# Interface mutations in a minibinder against DarP

The starting design is a 64-residue helical minibinder that sits against a mostly helical surface of the dual-action ribosomal maturation protein DarP from Gammaproteobacteria. All structures and binding outcomes here are computed, not measured.

Target sequence: MKELDEDGLVVRPNKTRLKRELADLQSLVMEIIALGPGDRARLHLDDKFLEGVALAAKMKPSTGRNRQVKYLVKLLQKQDLDQVRHWFETRNSKHAEENRHFHALEQWRDRLVEEGDAALGEFLEQFPQTDRQQLRALIRGAVKEKSTGKPAGAGRKLFRMLRENSVES

Starting design: PDDWLPEEMYEAAKLLFELLENRGVPGAAARIEAKRAGMTEEQFDKMYEMYNLGYLEIWVERNQ

In silico complex, binder last:
């Protein structure tokens, strides 16, 4: 029994797998193009590939850009794909951890402003190196800033202090 | 998350953070400088909001 693709050609099992593998590689190329310059440099791919990525990153959507992407897919096939995928997995895990810490800081800030001394006591128990008098002053400033609705830097300074004192060594 | 700023905004965000935090430029003056550097009003408003919340520094460090 013969299967046909959208062009009426016979579909073979190896061709179906190859199409899927190429689509996965194209997605990976697009992720690499989307990286900022610093992350791209840390990926440790060969110079020819990275030069081609930099060119594609400067191009607007076009048939020429699509050709450049297809070229990069062919070059990427020759690279250690597990290394590249592992790099992205590590980066994504680090970002998720950073986001969890960030949301915890938001919760601390909100609780300190709303609950006052009860939340302050809990924060100091968990992070005893924190300067109690300085933190209390910043909380007071943030409460006042919230009540006036006019930015004065107090909320920003409170958030910074919480971040600096909640980092585990 | 990508809900903060696109990664291509790194240099603009770094500049704005330097103006506001390290040089102490008032927000109104920083807006004028950002506009002269080609930043849109929407881009400035987003970054300035992030600065006042203490978030801009974190984003700049992450995308360094």
């Amino acid at each position: 029994m013969k299967e046909l693709d959208e062009d009426g050609l016979v579909v073979r099992p190896n061709k179906t797998r190859l199409k899927r593998e190429l689509a996965d590689l194209q997605s990976l190329v697009m992720e690499i193009i989307a990286l900022g310059p610093g992350d791209r440099a840390r990926l440790h791919l060969d110079d020819k590939f990275l030069e081609g990525v930099a060119l594609a990153a400067k191009m607007k959507p076009s048939t020429g850009r699509n050709r450049q992407v297809k070229y990069l897919v062919k070059l990427l096939q020759k690279q250690d794909l597990d290394q590249v995928r592992h790099w992205f997995e590590t980066r994504n895990s680090k970002h998720a951890e950073e986001n969890r810490h960030f949301h915890a800081l938001e919760q601390w800030r909100d609780r300190l402003v709303e609950e006052g001394d009860a939340a302050l006591g809990e924060f100091l128990e968990q992070f005893p190196q924190t300067d109690r008098q300085q933190l209390r002053a910043l909380i007071r400033g943030a409460v006042k800033e919230k009540s006036t609705g006019k930015p004065a830097g107090a909320g920003r300074k409170l958030f910074r202090m919480l971040r600096e004192n909640s980092v585990e060594s | 998350p990508d809900d903060w700023l696109p990664e291509e905004m790194y240099e603009a965000a770094k500049l704005l953070f330097e103006l506001l935090e390290n040089r102490g430029v008032p927000g109104a003056a920083a807006r004028i400088e950002a506009k002269r550097a080609g930043m849109t009003e929407e881009q400035f408003d987003k970054m300035y909001e992030m600065y006042n919340l203490g978030y801009l520094e974190i984003w700049v460090e992450r995308n360094q």

Binder helix 4 supplies much of the interface. Its Y55 and I58 pack against target F102 and F159, and binder loop residue W4 also rests on F102. Binder E21, E57 and E61 form salt bridges with a basic patch comprising target R156, R160 and R163. Each round mutates the best design so far, initially the starting design.

## Round 1: Y48→R and L53→M

Y48→R with L53→M is predicted to destabilize the complex severely. In binder helix 3, Y48 has no persistent target contact, and L53 only grazes target R109, R156 and F159. The variant cannot be placed reliably, which these sparse contacts do not explain. Neither mutation is kept.

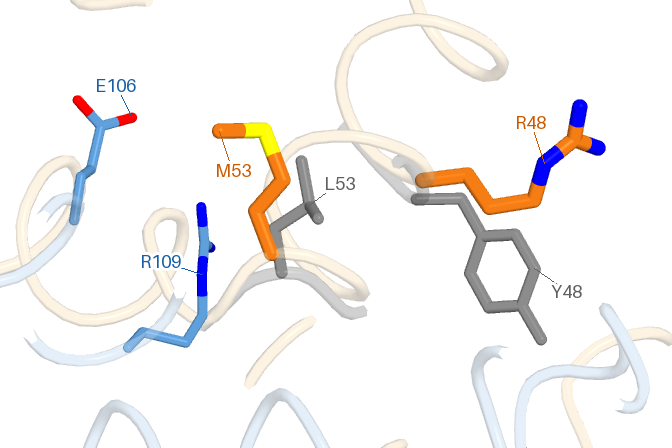
Y48→R and L53→M overlaid on the earlier pose near target E106 and R109, with old side chains gray, new ones orange and target residues blue. Dashes in these pictures mark polar contacts in a single prediction; a bond that most other predictions lack is treated as absent in the text.

## Round 2: Y51→P and L53→E

Y51→P and L53→E are predicted to impair binding greatly and are discarded. The ring of binder Y51, which lies against target R156, is removed, and the binding mode becomes uncertain. Proline may also distort helix 3, although its effect is not isolated.

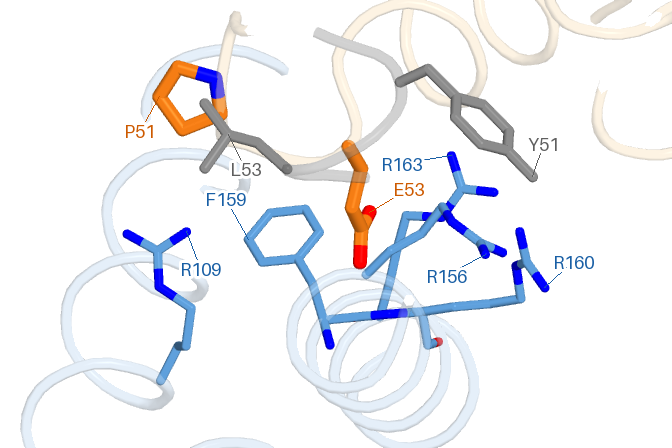
Y51→P and L53→E on the earlier pose, with target R109, R156 and F159.

## Round 3: E7→L and E21→Y

Together, E7→L and E21→Y in helix 1 are predicted to impair binding. Binder E7 hydrogen-bonds to the target G36 backbone and pairs with R91, whereas leucine merely brushes target A34. Binder E21 bridges target R156 and R160, whereas tyrosine scarcely reaches R160.

The binder shifts, separating its Y55 from target R109, loosening it from E106 and breaking the salt bridge between its E57 and target R160. Lost charge pairing plausibly contributes, and both glutamates stay.

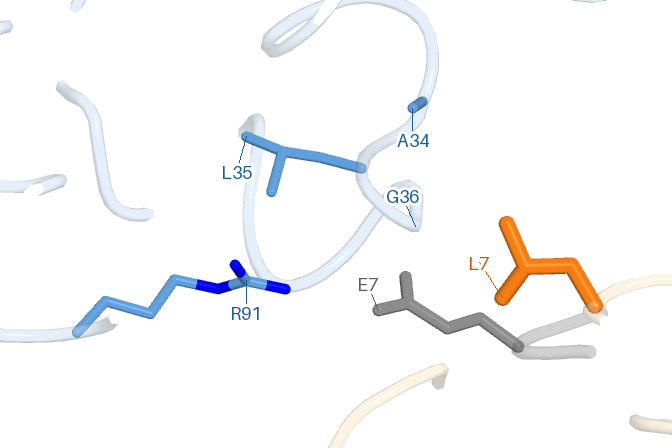
E7→L beside target A34, G36 and R91.

## Round 4: Y51→R and L53→Q

Combining Y51→R with L53→Q is predicted to destabilize the complex strongly, so the pair is dropped. No dependable arrangement emerges. Arginine replaces a ring that packs against target R156 with a like charge, while glutamine may weaken hydrophobic packing around helix 3.

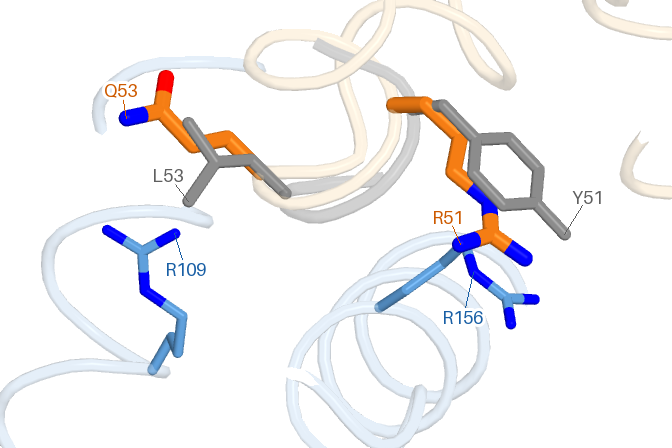
Y51→R and L53→Q on the earlier pose, with target R109 and R156.

## Round 5: L53→V and I58→L

L53→V and I58→L are predicted to impair binding sharply and are not retained. Binder I58 fits against target F102, F159 and R163, but the variant's contacts are uncertain. Both mutations preserve hydrophobicity, suggesting that shape matters at one or both positions.

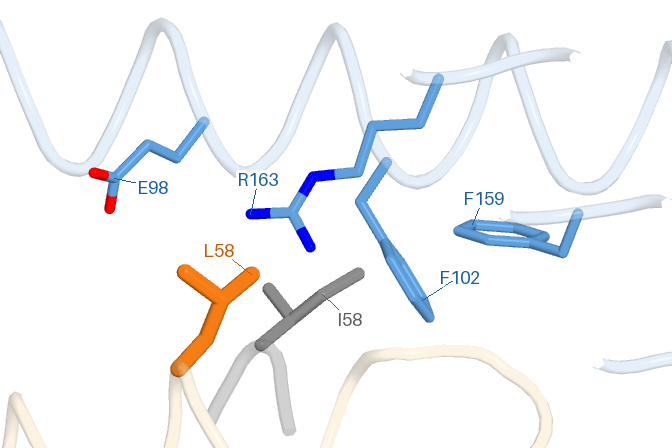
I58→L among target E98, F102, F159 and R163.

## Round 6: Y55→K and I58→L

With Y55→K and I58→L, the complex is predicted to be greatly destabilized. Binder Y55 packs against target F102, E106 and F159 and hydrogen-bonds to E106 and R109. Lysine probably cannot reproduce this combination of ring and hydroxyl, though I58→L may contribute. The variant lacks a credible placement and is rejected.

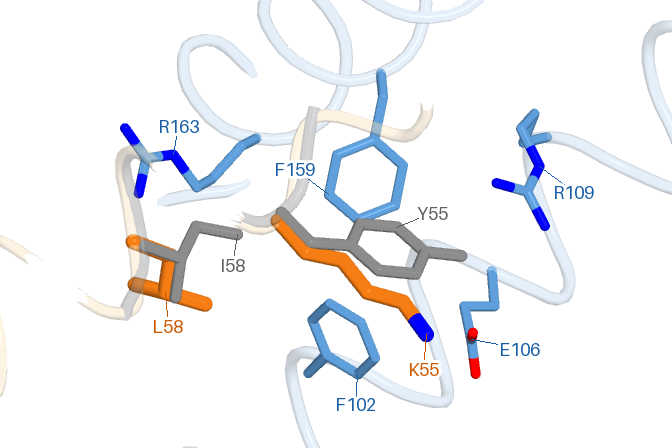
Y55→K and I58→L on the earlier pose, with target F102, E106, R109 and F159.

## Round 7: N52→V and E61→M

N52→V plus E61→M is predicted to impair binding severely and is set aside. Binder N52 lightly contacts target P151, G155 and R156, while binder E61 pairs with target R163. The new contacts are unresolved, but neutral methionine cannot maintain that salt bridge.

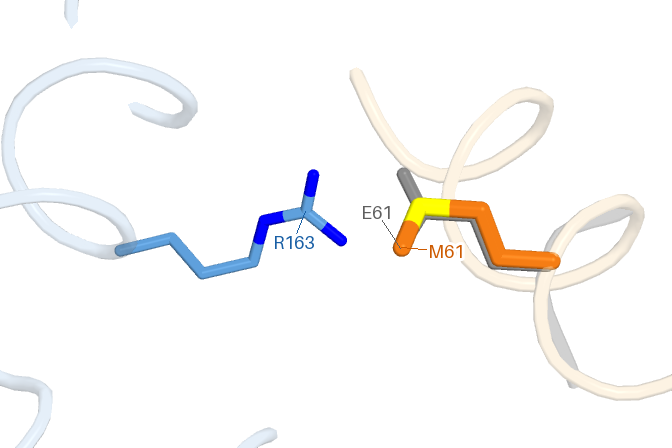
E61→M on the earlier pose, with target R163.

## Round 8: P1→Y and W4→K

The loop mutations P1→Y and W4→K are predicted to destabilize the complex strongly. Binder P1 just reaches target N99, and binder W4 covers target F102. Losing that aromatic contact may help explain why the variant has no well-defined position. The original loop stays.

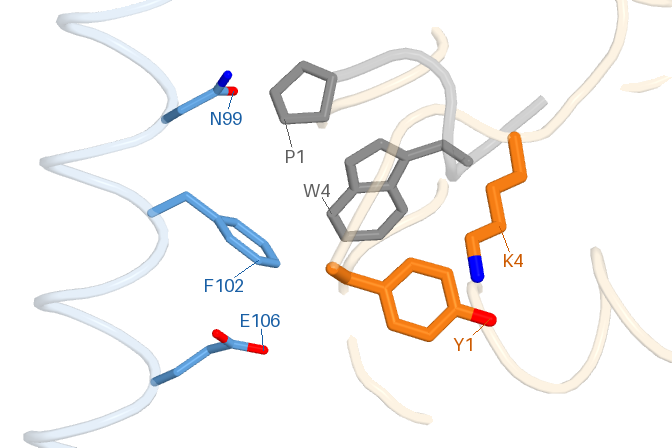
P1→Y and W4→K on the earlier pose, with target N99, F102 and E106.

## Round 9: L53→Y and R62→S

L53→Y with R62→S is predicted to impair binding greatly and is discarded. Binder R62 lies along target H95, pairs with E98 and hydrogen-bonds to N99. Serine is probably too short to substitute, and tyrosine may crowd position 53, but no reliable bound structure confirms either idea.

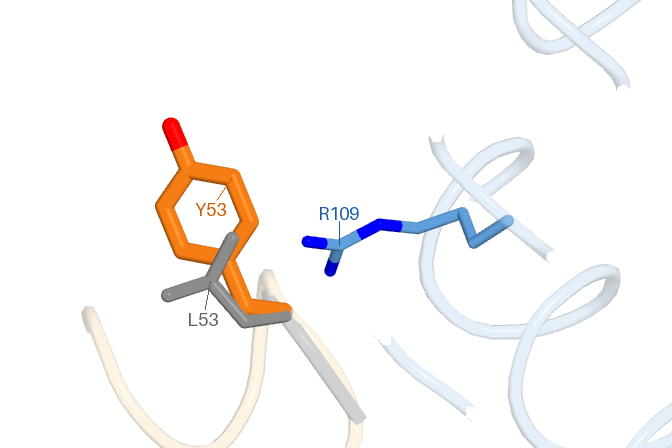
L53→Y on the earlier pose, with target R109.

## Round 10: E7→Y and K35→L

Introducing E7→Y and K35→L is predicted to destabilize the complex severely, and the variant is dropped. Its placement is uncertain. Tyrosine forfeits the salt bridge to target R91, while binder K35 in helix 2 has no lasting target contact, so any effect there may be indirect.

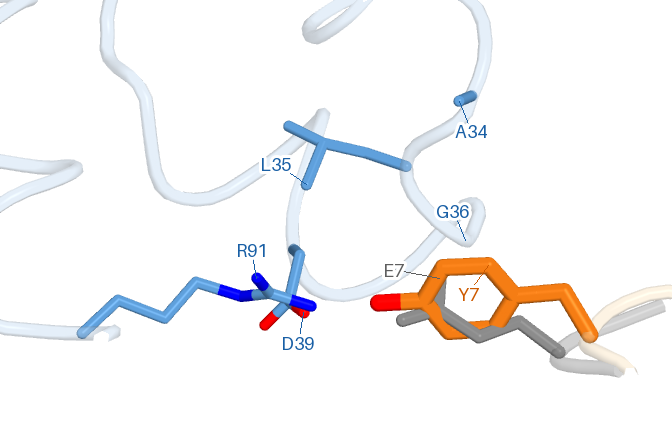
E7→Y on the earlier pose, with target G36, D39 and R91.

## Round 11: R62→H and Q64→F

R62→H and Q64→F are predicted to impair binding sharply, and neither is kept. The new interface is poorly defined. Shorter and mostly neutral, histidine is unlikely to preserve arginine's contacts with target H95, E98 and N99. Binder Q64 hydrogen-bonds to target R42 through its backbone, so its side chain's role is less clear.

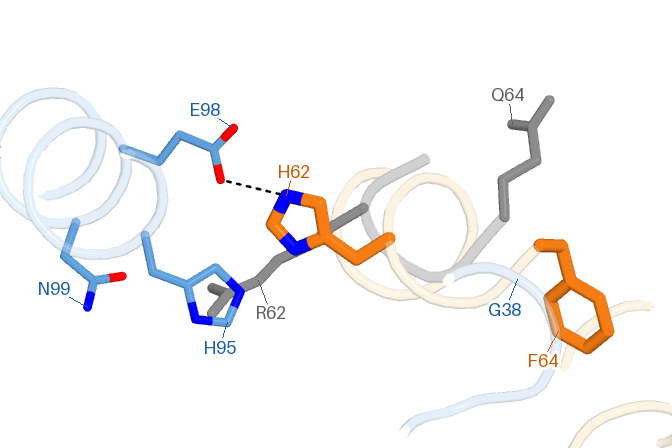
R62→H and Q64→F near target G38, H95, E98 and N99.

## Round 12: E7→Y and N52→E

Pairing E7→Y with N52→E is predicted to destabilize the complex. Binder Y7 trades polar contacts for packing against target G36 and P37, and binder E52 settles against target R156. The hydrogen bond from binder Q64 to target R42 disappears. These changes do not identify the responsible mutation, and the starting design remains the best so far.

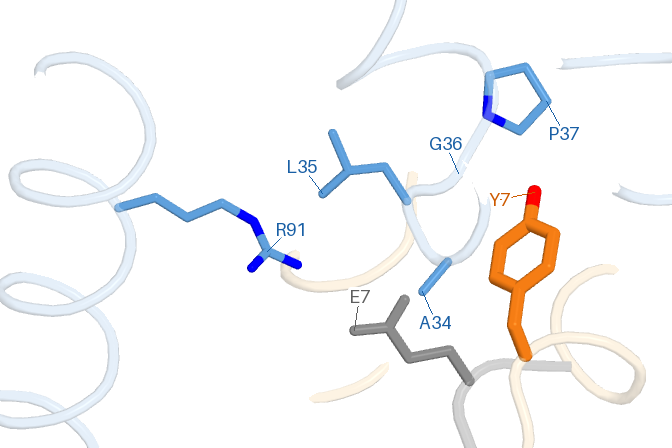
E7→Y beside target G36, P37 and R91.

## Round 13: E21→Q and Y55→I

E21→Q and Y55→I are predicted to impair binding severely and are rejected. Glutamine lacks the charge that pairs with target R156 and R160, and isoleucine lacks the hydroxyl suited to target E106 and R109. Either loss could underlie the variant's uncertain binding mode.

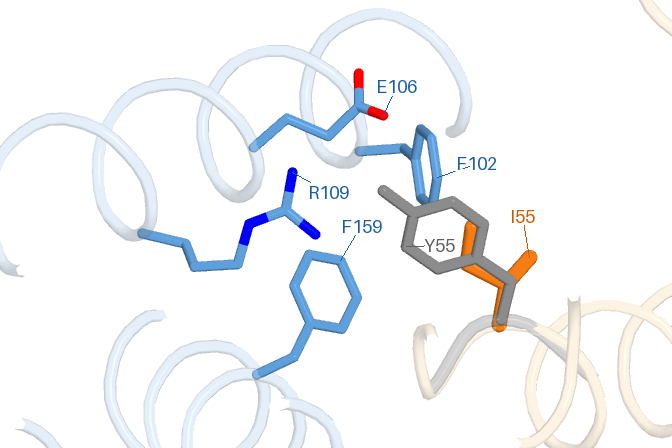
Y55→I on the earlier pose, with target F102, E106, R109 and F159.

## Round 14: E57→R and E61→I

With E57→R and E61→I, the complex is predicted to be strongly destabilized. The mutations remove the acids that pair with target R160 and R163, and the added arginine may repel this basic patch. No convincing placement results, and both glutamates are retained.

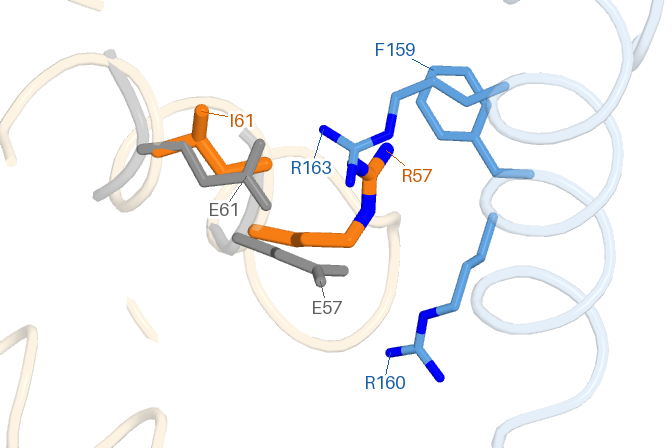
E57→R and E61→I on the earlier pose, with target F159, R160 and R163.

## Round 15: E7→Y and R36→K

E7→Y with R36→K is predicted to improve binding, giving a new best design so far. Binder Y7 again packs against target G36 and P37, a loop whose backbone and proline ring suit an aromatic face. This sacrifices the bonds to target G36 and R91 but removes a negative charge near target D39.

Neither side chain at binder position 36 contacts the target consistently. Since E7→Y also appears in two rejected variants, the accompanying mutation evidently matters.

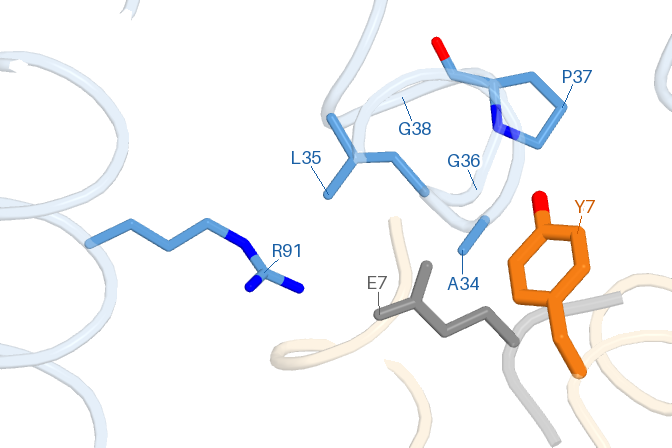
E7→Y beside target G36, P37, G38 and R91.

## Round 16: A12→K and I58→F

Adding A12→K and I58→F is predicted to destabilize the complex greatly, and the pair is not carried forward. Binder position 12 has no sustained target contact before or after. Binder F58 keeps target F102 and R163 but exchanges F159 for E98.

The binder moves: its R62 gains packing against target E98, and its N63 hydrogen-bonds to target G36 and R91. Meanwhile, its P1 leaves target N99 and F102 and its W4 leaves F102, losses that may outweigh the gains.

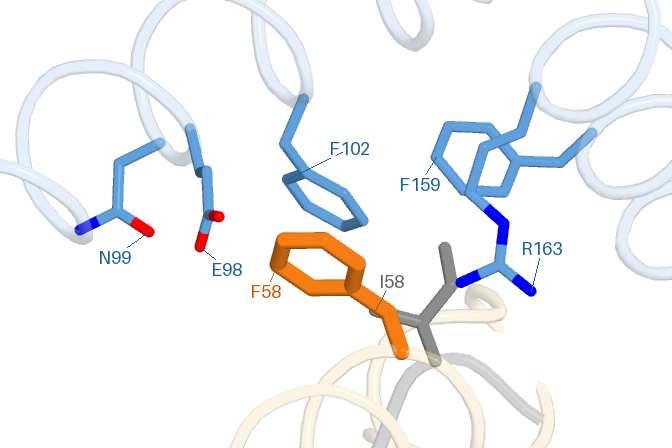
I58→F among target E98, F102, F159 and R163.

## Round 17: E49→K and I58→F

Adding E49→K and I58→F is predicted to stabilize the complex, and both join the best design so far. Binder F58 packs against target F102 and R163, giving up F159. Its ring plausibly suits these aromatic and guanidinium neighbors.

Binder R62 gains a hydrogen bond to the target H95 backbone, while binder P1 loses target F102. Position 49 in binder helix 3 still makes no regular target contact, but neither mutation can be credited alone.

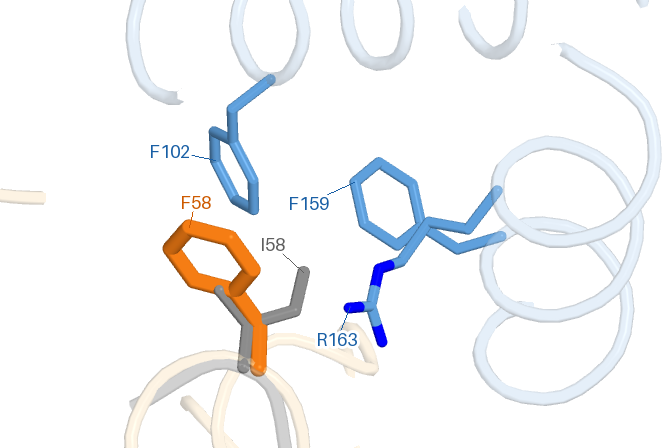
I58→F among target F102, F159 and R163.

## Round 18: A12→K and W59→F

A12→K with W59→F is predicted to impair binding severely and is discarded. Neither position holds a target contact before or after, yet the binder shifts and its P1 and D2 lose target N99. Both variants containing A12→K move, suggesting, without proving, that lysine disturbs the binder's own packing.

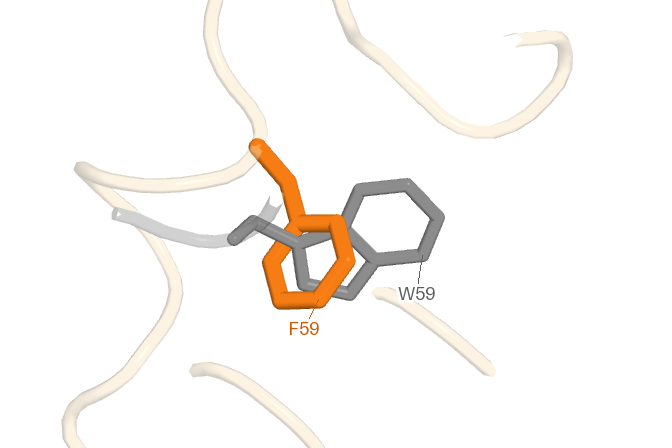
W59→F in the binder.

## Final design: E7→Y, R36→K, E49→K and I58→F

The overall best design comes from round 17, and its four mutations together are predicted to improve binding greatly over the start.

Final sequence: PDDWLPYEMYEAAKLLFELLENRGVPGAAARIEAKKAGMTEEQFDKMYKMYNLGYLEFWVERNQ

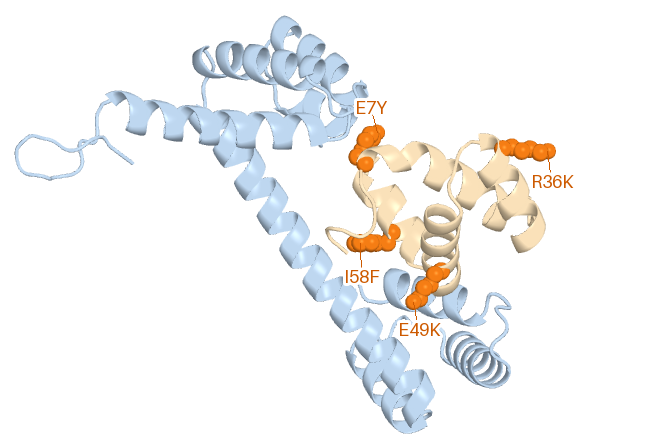
The final complex, with the target pale blue, the binder pale orange and side chains that differ from the start as orange spheres.

## What the predictions favor against DarP

The predictions favor aromatic binder residues around target F102: W4, F58 and Y55, with Y55 also hydrogen-bonding to target E106 and R109. They favor acids at binder positions 21, 57 and 61 opposite target R156, R160 and R163, with binder Y51 against R156. Binder position 62 suits a long, positive side chain reaching target H95, E98 and N99. Position 7 can take tyrosine against target G36 and P37, depending on accompanying changes.

Because all mutations come in pairs, these individual preferences are inferences. The predictions argue against neutralizing or reversing the three acids, removing the interface rings or shortening binder R62. They also caution against replacing binder L53 or introducing A12→K, even though these positions have little direct contact with the target.